# A minibinder against a MobA-like NTP transferase domain

The binder covers a mixed surface on its target, a MobA-like NTP transferase domain-containing protein from Actinomycetes. An exposed strand offers backbone hydrogen bonds, loops bearing proline, alanine and glycine flank it, and nearby helices add charged side chains.

Target sequence: MPLSSPPRVRGLVLAAGAGRRMGGPKALLPAPGGGTLVEAAIRLLREGGCDTVTVVVGAQAAEVRAVVERLQPTAAGAAGPDLEVVECPEWDEGMGASLRAGLRHLRHHADAAAGAPVEAVLVTLVDLPDLTPAVVHRLLAPPAGGHREVTWRRELRRAAYDGAPGHPALIGRDFWDATIESAVGDRGAREVYRTHPHQLVECGDLATGRDVDTREEAGSWGLPSAERSRE

Starting binder, 81 residues: MSLIERVIEEFEEEYDVDSEELESDDPDAPKVRVYVKVEKGGVLIGVNEDQIGYTGEDGDEAREIARKFFEKYLEVKRRRQ

Here is the predicted structure of the unmutated complex.
Amino acid sequence: MPLSSPPRVRGLVLAAGAGRRMGGPKALLPAPGGGTLVEAAIRLLREGGCDTVTVVVGAQAAEVRAVVERLQPTAAGAAGPDLEVVECPEWDEGMGASLRAGLRHLRHHADAAAGAPVEAVLVTLVDLPDLTPAVVHRLLAPPAGGHREVTWRRELRRAAYDGAPGHPALIGRDFWDATIESAVGDRGAREVYRTHPHQLVECGDLATGRDVDTREEAGSWGLPSAERSRE
Amino acid sequence: MSLIERVIEEFEEEYDVDSEELESDDPDAPKVRVYVKVEKGGVLIGVNEDQIGYTGEDGDEAREIARKFFEKYLEVKRRRQ
Repeated sequence: MPLSSPPRVRGLVLAAGAGRRMGGPKALLPAPGGGTLVEAAIRLLREGGCDTVTVVVGAQAAEVRAVVERLQPTAAGAAGPDLEVVECPEWDEGMGASLRAGLRHLRHHADAAAGAPVEAVLVTLVDLPDLTPAVVHRLLAPPAGGHREVTWRRELRRAAYDGAPGHPALIGRDFWDATIESAVGDRGAREVYRTHPHQLVECGDLATGRDVDTREEAGSWGLPSAERSRE
Repeated sequence: MSLIERVIEEFEEEYDVDSEELESDDPDAPKVRVYVKVEKGGVLIGVNEDQIGYTGEDGDEAREIARKFFEKYLEVKRRRQ
């Protein structure tokens, strides 16, 4: 089943950081499937069902913006752009500044928009190479129990990998002010997670690969591969 | 009695729970896992310091149970100060 349309969840790609090698942006590093990491992150969100995306840029912002804009050749309509870029001049302070820039931008636009407002963001980083669209889809699924209405602005979700929380993370609009106030240094939404329970969406079967748990559980995934001799 | 042990003990007055301590080198991984038994499967609550994560087969029920667990956590923590 496709997601409800229009979804009120906007993708937020944090693409502002520099890589270690030359101080250039991580967003422009090559992706395993071709193109750049920022392009891969955008496709990941869209293929997983997050049709609208905001990209936060910082290091070499003009170059990253140019790459992103090639993915959206037509101008945005009256309801706002399906793909947009936000610059974070303070990108060097860490992920917190980038998250604040993205959320402040979306909060401002949501207050001013004539159409349906953005109710939540799905935050992802560009340096998560083993994410798949299935992870995004799972994070955007309605709660189990068959309910069709999701109050997205009240949702707080994190992908988990064998119980360890990570990204992508879904941050409902009700948490944006607290996130903006507490997103400092290299710790994005960590303080919100310390003051509110968040849903863990286990994705270890989708994105951790097959090394640790998949090899140990080859039979449970259909292909037992190891002889066992136990007494 | 640790803070989380007291929280679990008090939470057990209303819910049927099992818990376990977890060992992991990952600082973001939960240190205690609480399984709350309900009619439609269960709610799994992971605790790492003040962070409380949850999952369950019925998303609305899981969120409500996790909220109640977190409220108990804050109540017990407040009393010990």

Nothing here is measured: every structure is computed, and every binding outcome is inferred from those predictions.

At the start, Ile52 and Tyr54 in the binder's fourth strand pair with the backbone of the target strand at His198 and Leu200. The binder's second helix places Gly59 against target Ala144, Arg63 against Glu155, and Phe70 against Thr195 and Pro197. Each round compares a variant with the current lead, the best design so far. Substitutions are always in the binder, and residues numbered above 81 always belong to the target.

## The second helix and the paired strand

Does G59D damage predicted binding to the target? It doesn't; predicted binding improves greatly. Gly59, early in the second helix, offers only a backbone hydrogen bond to target Ala144. Aspartate keeps that bond, adds hydrogen bonds to the Ala144 backbone and to Gln199, and rests against Pro143 and Ala144. Its short polar side chain seems to tie the helix to both the target's loop and its strand. This variant becomes the current lead.

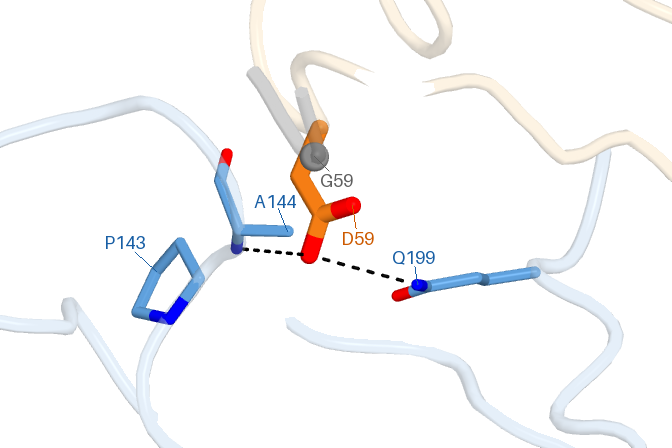
G59D with target Pro143, Ala144 and Gln199, showing the old side chain in gray, the new one in orange and target residues in blue. Each close-up shows one of several predicted models, with close polar atoms joined by dashes; some don't hold up in repeat predictions, and the text doesn't count them.

Is a colleague right to expect that D26F/Q51W/E57A/F70W binds more poorly than the current lead? Yes, predicted binding is far weaker. In the binder's loops, Phe26 reaches target Arg210 and Thr214, and Ala57 gains a backbone bond to Gly145. On the fourth strand, Trp51 adds Pro165, His198 and Leu200 to glutamine's contact with Tyr193. However, Trp70 engages only Arg194, giving up phenylalanine's hold on Thr195 and Pro197, and the binder shifts. New contacts need not mean a better fit, though no single substitution can be blamed.

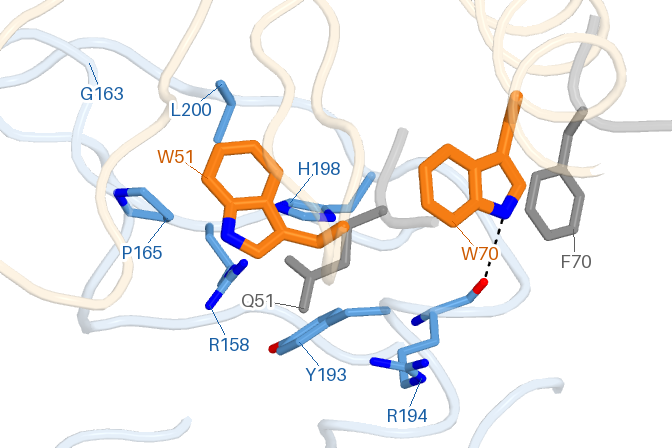
Q51W and F70W with target residues including Pro165, Tyr193, Arg194, His198 and Leu200.

Is Y54W tolerated without loss of predicted affinity? No, modelled affinity falls. Tryptophan preserves the strand pairing and still lies against target His198 and Gln199, but loses tyrosine's contact with Pro197. Binder Thr55 gains a hydrogen bond to the Leu200 backbone, while Asp59 loses Pro143 and its bonds to Ala144. In this background, the larger ring may be accommodated at the expense of that helix anchor.

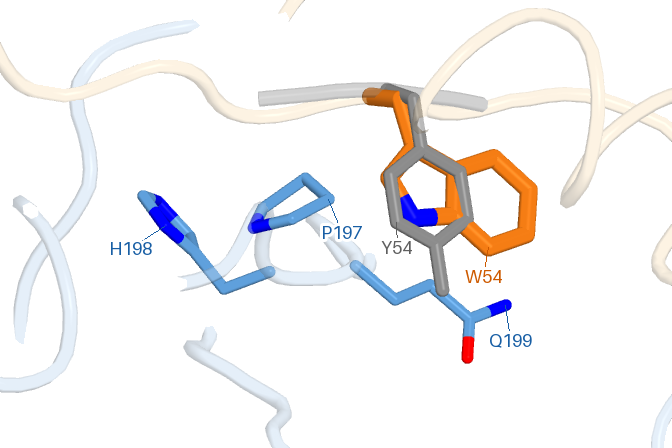
Y54W beside target Pro197, His198 and Gln199.

Is F70I likely to harm binding? Yes, the predicted harm is large. Phe70, on the second helix, spreads its ring over target Arg194, Thr195 and Pro197. The isoleucine variant cannot be placed reliably on the target, so its contacts are unknown. A shorter, branched side chain plausibly fails to cover the same patch.

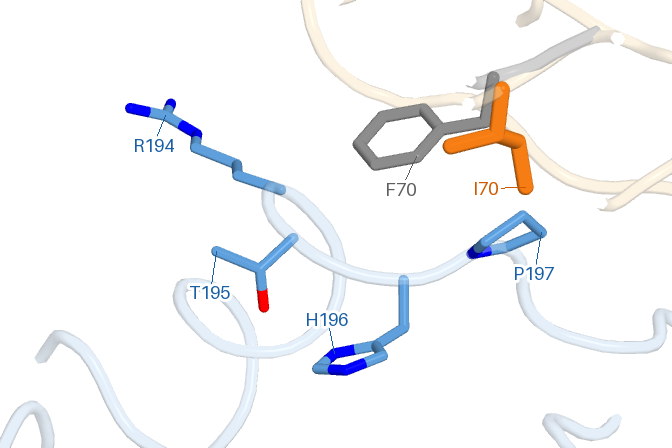
F70I laid onto the earlier design's pose, with target Arg194, Thr195, His196 and Pro197.

What consequence does N48Y/I52V/G53A/Y54F have for binding? Predicted binding weakens. On the third strand, Tyr48 reaches target Gly163, Pro165 and Leu200, where asparagine has no lasting contact. On the fourth, Ala53 settles against His198 and Leu200, but Val52 loses its hydrogen bonds to His198 and Phe54 loses Pro197. The binder shifts, and its Asp50 trades a salt bridge with Arg194 for one with Arg190. Looser strand pairing may outweigh the added packing, but this round cannot separate the substitutions.

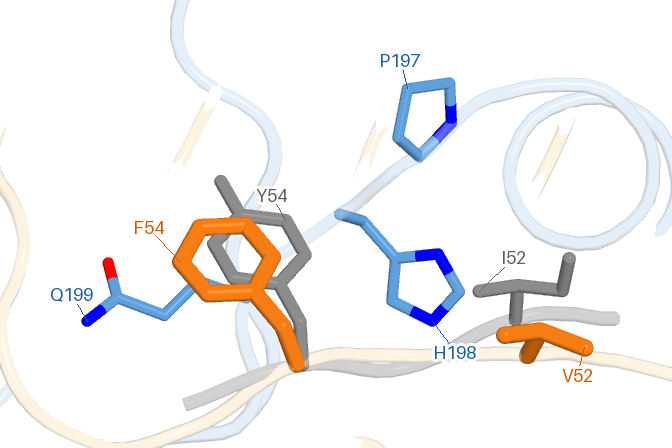
Y54F and I52V with target Pro197, His198 and Gln199.

## The loops and the rim

Does D28F damage predicted binding? It does; modelled binding suffers badly. Asp28 sits in a binder loop and only brushes target Pro165, yet with phenylalanine there the prediction settles on no dependable complex. So slight a contact does not explain the loss. One possibility is that a negative charge suits this arginine-rich surface better than a hydrophobic ring.

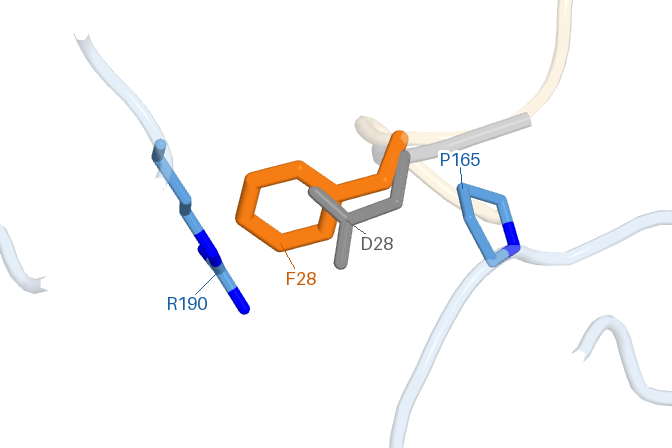
D28F laid onto the earlier design's pose, near target Pro165 and Arg190.

Is it true, as a colleague suspects, that D58A binds more poorly than the current lead? Yes, and by a wide predicted margin. Asp58, in the loop leading into the second helix, merely grazes target Ala144 and Gly145. The alanine variant has no trustworthy placement to inspect. Aspartate often stabilizes the start of a helix, so its role may be to hold the binder's own shape beside Asp59.

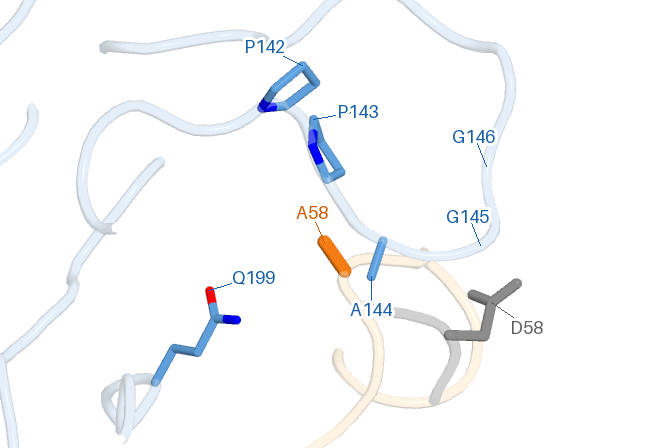
D58A laid onto the earlier design's pose, with target Pro142 through Gly146 and Gln199.

Is R67E tolerated without loss of predicted affinity? Yes, and computed affinity even improves. At this second-helix position, arginine and glutamate alike hardly reach target Pro197. Elsewhere, binder Ile52 gains contact with Pro197, while Asp60 loses its packing against Arg148. These contacts offer no clear explanation, although the charge reversal may suit the target's many nearby arginines. The current lead now carries G59D/R67E.

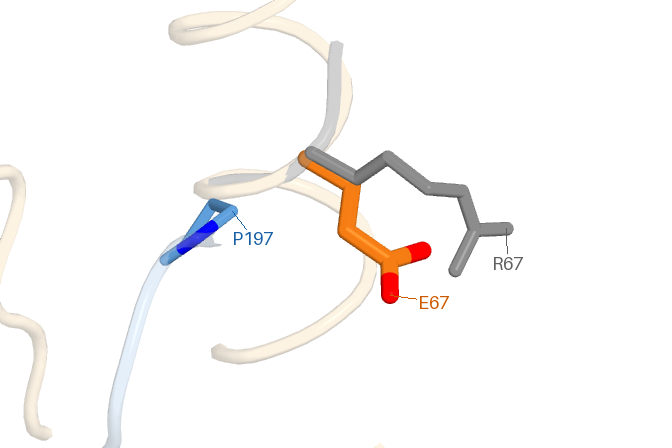
R67E beside target Pro197.

Is G46T likely to be harmful to binding? No, it is predicted to be about neutral. Gly46, on the third strand, has no persistent contact with the target, whereas threonine leans on Leu200. Meanwhile binder Ile52 loses Pro197, so gain and loss may cancel. The current lead stays as it is.

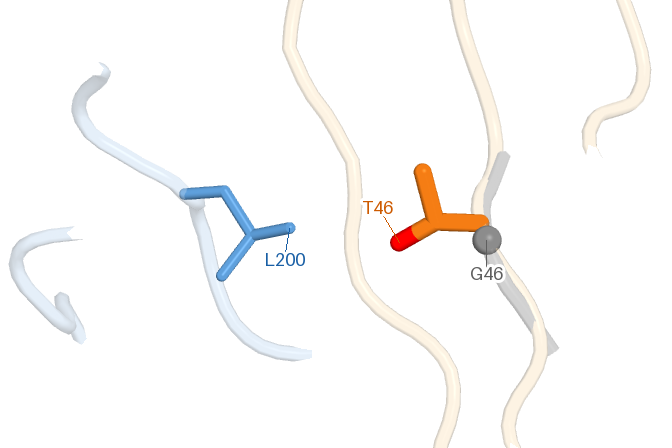
G46T beside target Leu200.

What does D58F do to binding? Predicted binding becomes much weaker. The loop aspartate only skims target Ala144 and Gly145, and its replacement leaves the binder's position uncertain. Since a small and a large hydrophobic residue both fare poorly, the likelier cause is the loss of something aspartate supplies, such as charge or local structure.

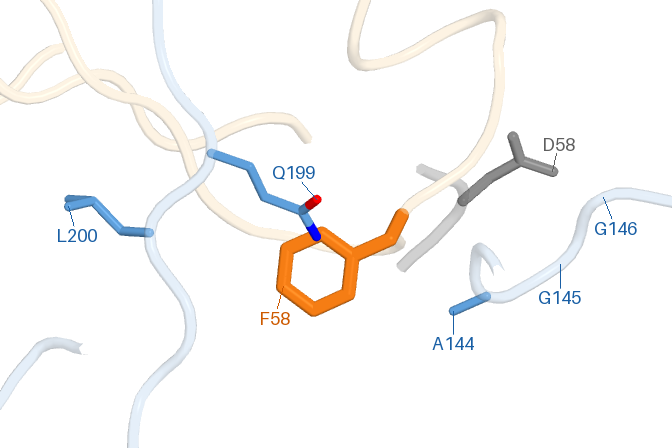
D58F laid onto the earlier design's pose, with target Ala144, Gly145, Gly146, Gln199 and Leu200.

Does D28W damage binding in the model? It does; predicted binding suffers. In the current lead, loop residue Asp28 forms a salt bridge with target Arg190. Tryptophan cannot replace that charge pair and makes only glancing contact with Pro165, Arg190 and Arg228, while binder Ile52 loses Pro197. Together with D28F, this suggests that an acid serves better here than an aromatic ring.

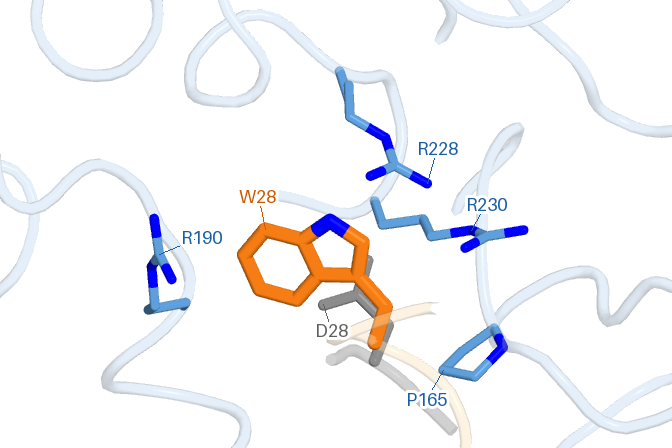
D28W with target Pro165, Arg190, Arg228 and Arg230.

## The sheet face and its adjoining loops

Would a colleague be right that R33H/G46T/N48M/Y54W binds more poorly than the current lead? No, it is predicted to bind more strongly. Position 33, on the second strand, has no steady partner on the target before or after. Thr46 and Met48 give the third strand new contacts with target Leu200 and Pro165, nonpolar surfaces suited to a methyl group and a flexible methionine. Trp54 keeps all of tyrosine's contacts, this time including Pro197. Binder Gln51 gains packing against His198 and Thr55 bonds to the Leu200 backbone, though Ile52 loses a hydrogen bond to His198.

On their own in earlier rounds, G46T is neutral and Y54W is unfavorable, so their surroundings appear to matter and the credit belongs to the set. All four substitutions pass into the current lead.

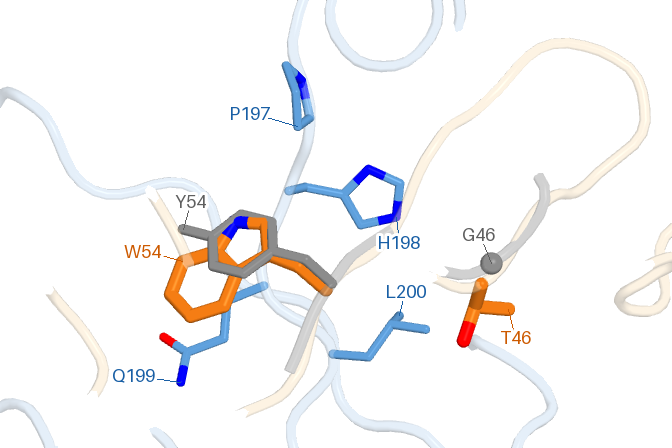
Y54W and G46T with target Pro197, His198, Gln199 and Leu200.

Is T46I/D50N/Q51G/D59E tolerated without loss of predicted affinity? No, modelled affinity drops sharply. Ile46 still meets target Leu200, but the uncharged Asn50 forfeits its loop's salt bridges to Arg190 and Arg194. Gly51 gives up the hydrogen bond to Arg158 and the packing against Tyr193 and His198. Glu59 retains the bond to Gln199 but leaves Pro143 and Ala144, perhaps because it is too long, and the binder shifts. Any of these losses could contribute.

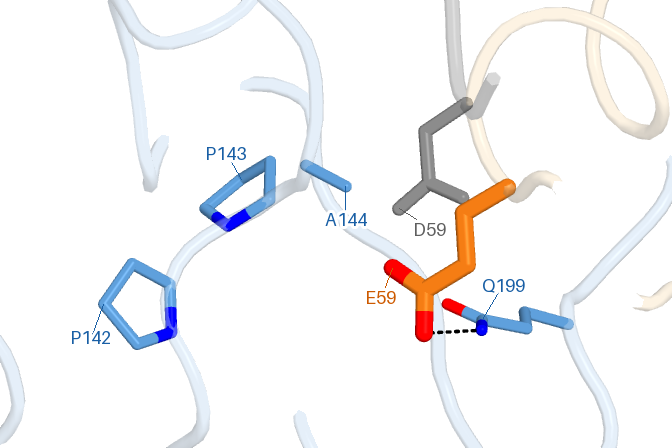
D59E with target Pro142, Pro143, Ala144 and Gln199.

Is W54F likely to harm binding? Yes, it is predicted to be very harmful. Phenylalanine keeps the strand pairing and touches the same target residues, Pro197, His198 and Gln199, so its own contacts do not account for the drop. Nearby, binder Gln51 loses His198, and Thr55 exchanges its hydrogen bond to Leu200 for simple packing. In this background, the broader tryptophan ring may help seat the whole strand.

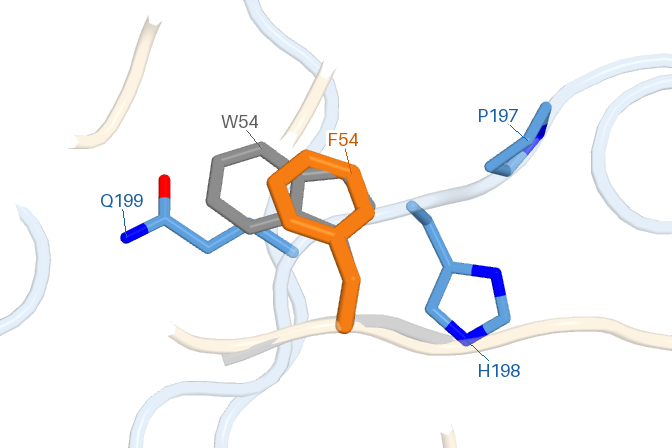
W54F beside target Pro197, His198 and Gln199.

What consequence does T46F/M48Y/I52L/A66M have for binding? Computed binding becomes far weaker. Phe46 and Tyr48 meet the same target residues as their predecessors, Leu200 and Pro165. Leu52 stays bonded to His198 but leaves Pro197, which Met66 on the second helix now presses against where alanine scarcely reaches. Binder Asp58 gains contacts, but Trp54 loses its packing against Pro197 and His198, and Asp59 loses Pro143. The combined bulk may push existing anchors out of place.

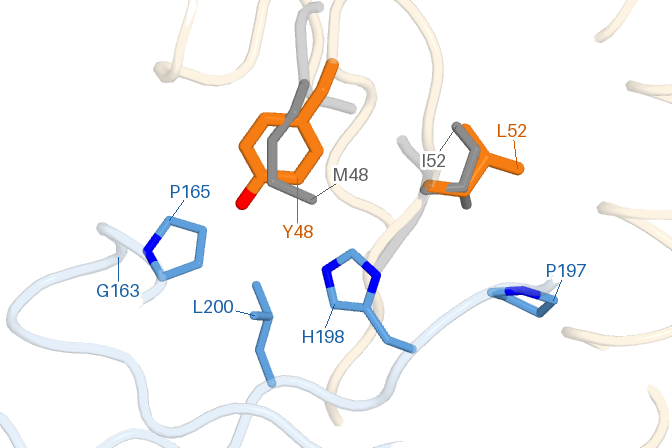
I52L and M48Y with target Gly163, Pro165, Pro197, His198 and Leu200.

Does D58F damage predicted binding when made in this newer lead? It does; expected binding suffers. Where the loop aspartate lightly touches target Ala144, Gly145 and His147, phenylalanine lies against Ala141, Arg157, Gln199 and Val201 and forms a backbone bond to Ala144. In exchange, binder Asp59 loses Pro143 and its bonds to Ala144, and Arg63 comes close to the like charge of target Arg154. Once more, aspartate at position 58 seems to support its neighbor's placement, and the current lead stands.

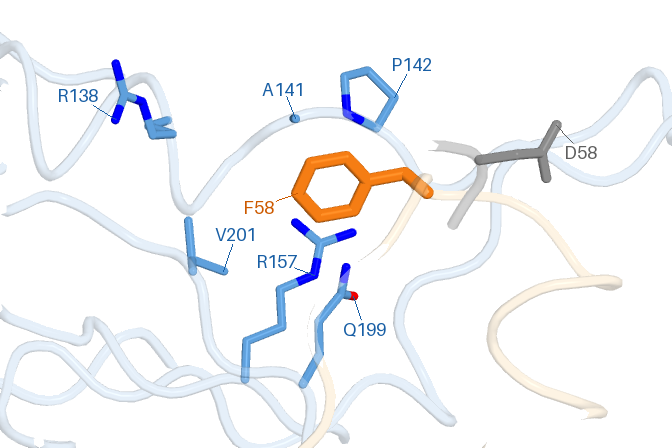
D58F with the old binder laid onto the new pose, among target residues including Ala141, Arg157, Gln199 and Val201.

## What the target wants from a binder

The best design overall carries R33H/G46T/N48M/Y54W/G59D/R67E. It is predicted to bind far better than the start, with a confidently modelled interface.

Its sequence: MSLIERVIEEFEEEYDVDSEELESDDPDAPKVHVYVKVEKGGVLITVMEDQIGWTGEDDDEAREIAEKFFEKYLEVKRRRQ

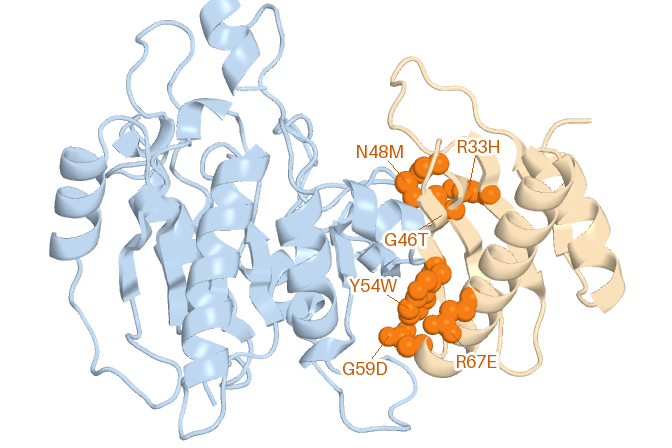
The whole final complex, with the target in pale blue, the binder in pale orange and side chains that differ from the start as orange spheres.

The predictions favor a binder strand that pairs with target His198 and Leu200 through Ile52, Trp54 and Thr55. Position 54 suits a large aromatic that covers Pro197 through Gln199. Tryptophan is favored over phenylalanine alongside His33, Thr46 and Met48, while tyrosine does better than tryptophan in the earlier background. Moderately sized side chains at binder positions 46 and 48 cover target Leu200 and Pro165.

On the second helix, the clearest preferences are aspartate at 59, bridging target Ala144 and Gln199, and phenylalanine at 70, covering Thr195 and Pro197. Around them, the favored design is polar and largely acidic: binder Asp50 pairs with target Arg190 and Arg194, Asp60 with Arg148, Gln51 with Arg158, and Arg63 with Glu155. Binder Asp28, Asp58 and Glu67 are also preferred, despite limited direct contact.

The predictions argue against hydrophobic replacements for the binder's loop aspartates at 28 and 58, isoleucine at 70, and combinations that strip polar contacts or crowd the sheet with bulky rings. Added packing tends not to pay when it costs the strand pairing or the hold of Asp59 on the target's loop.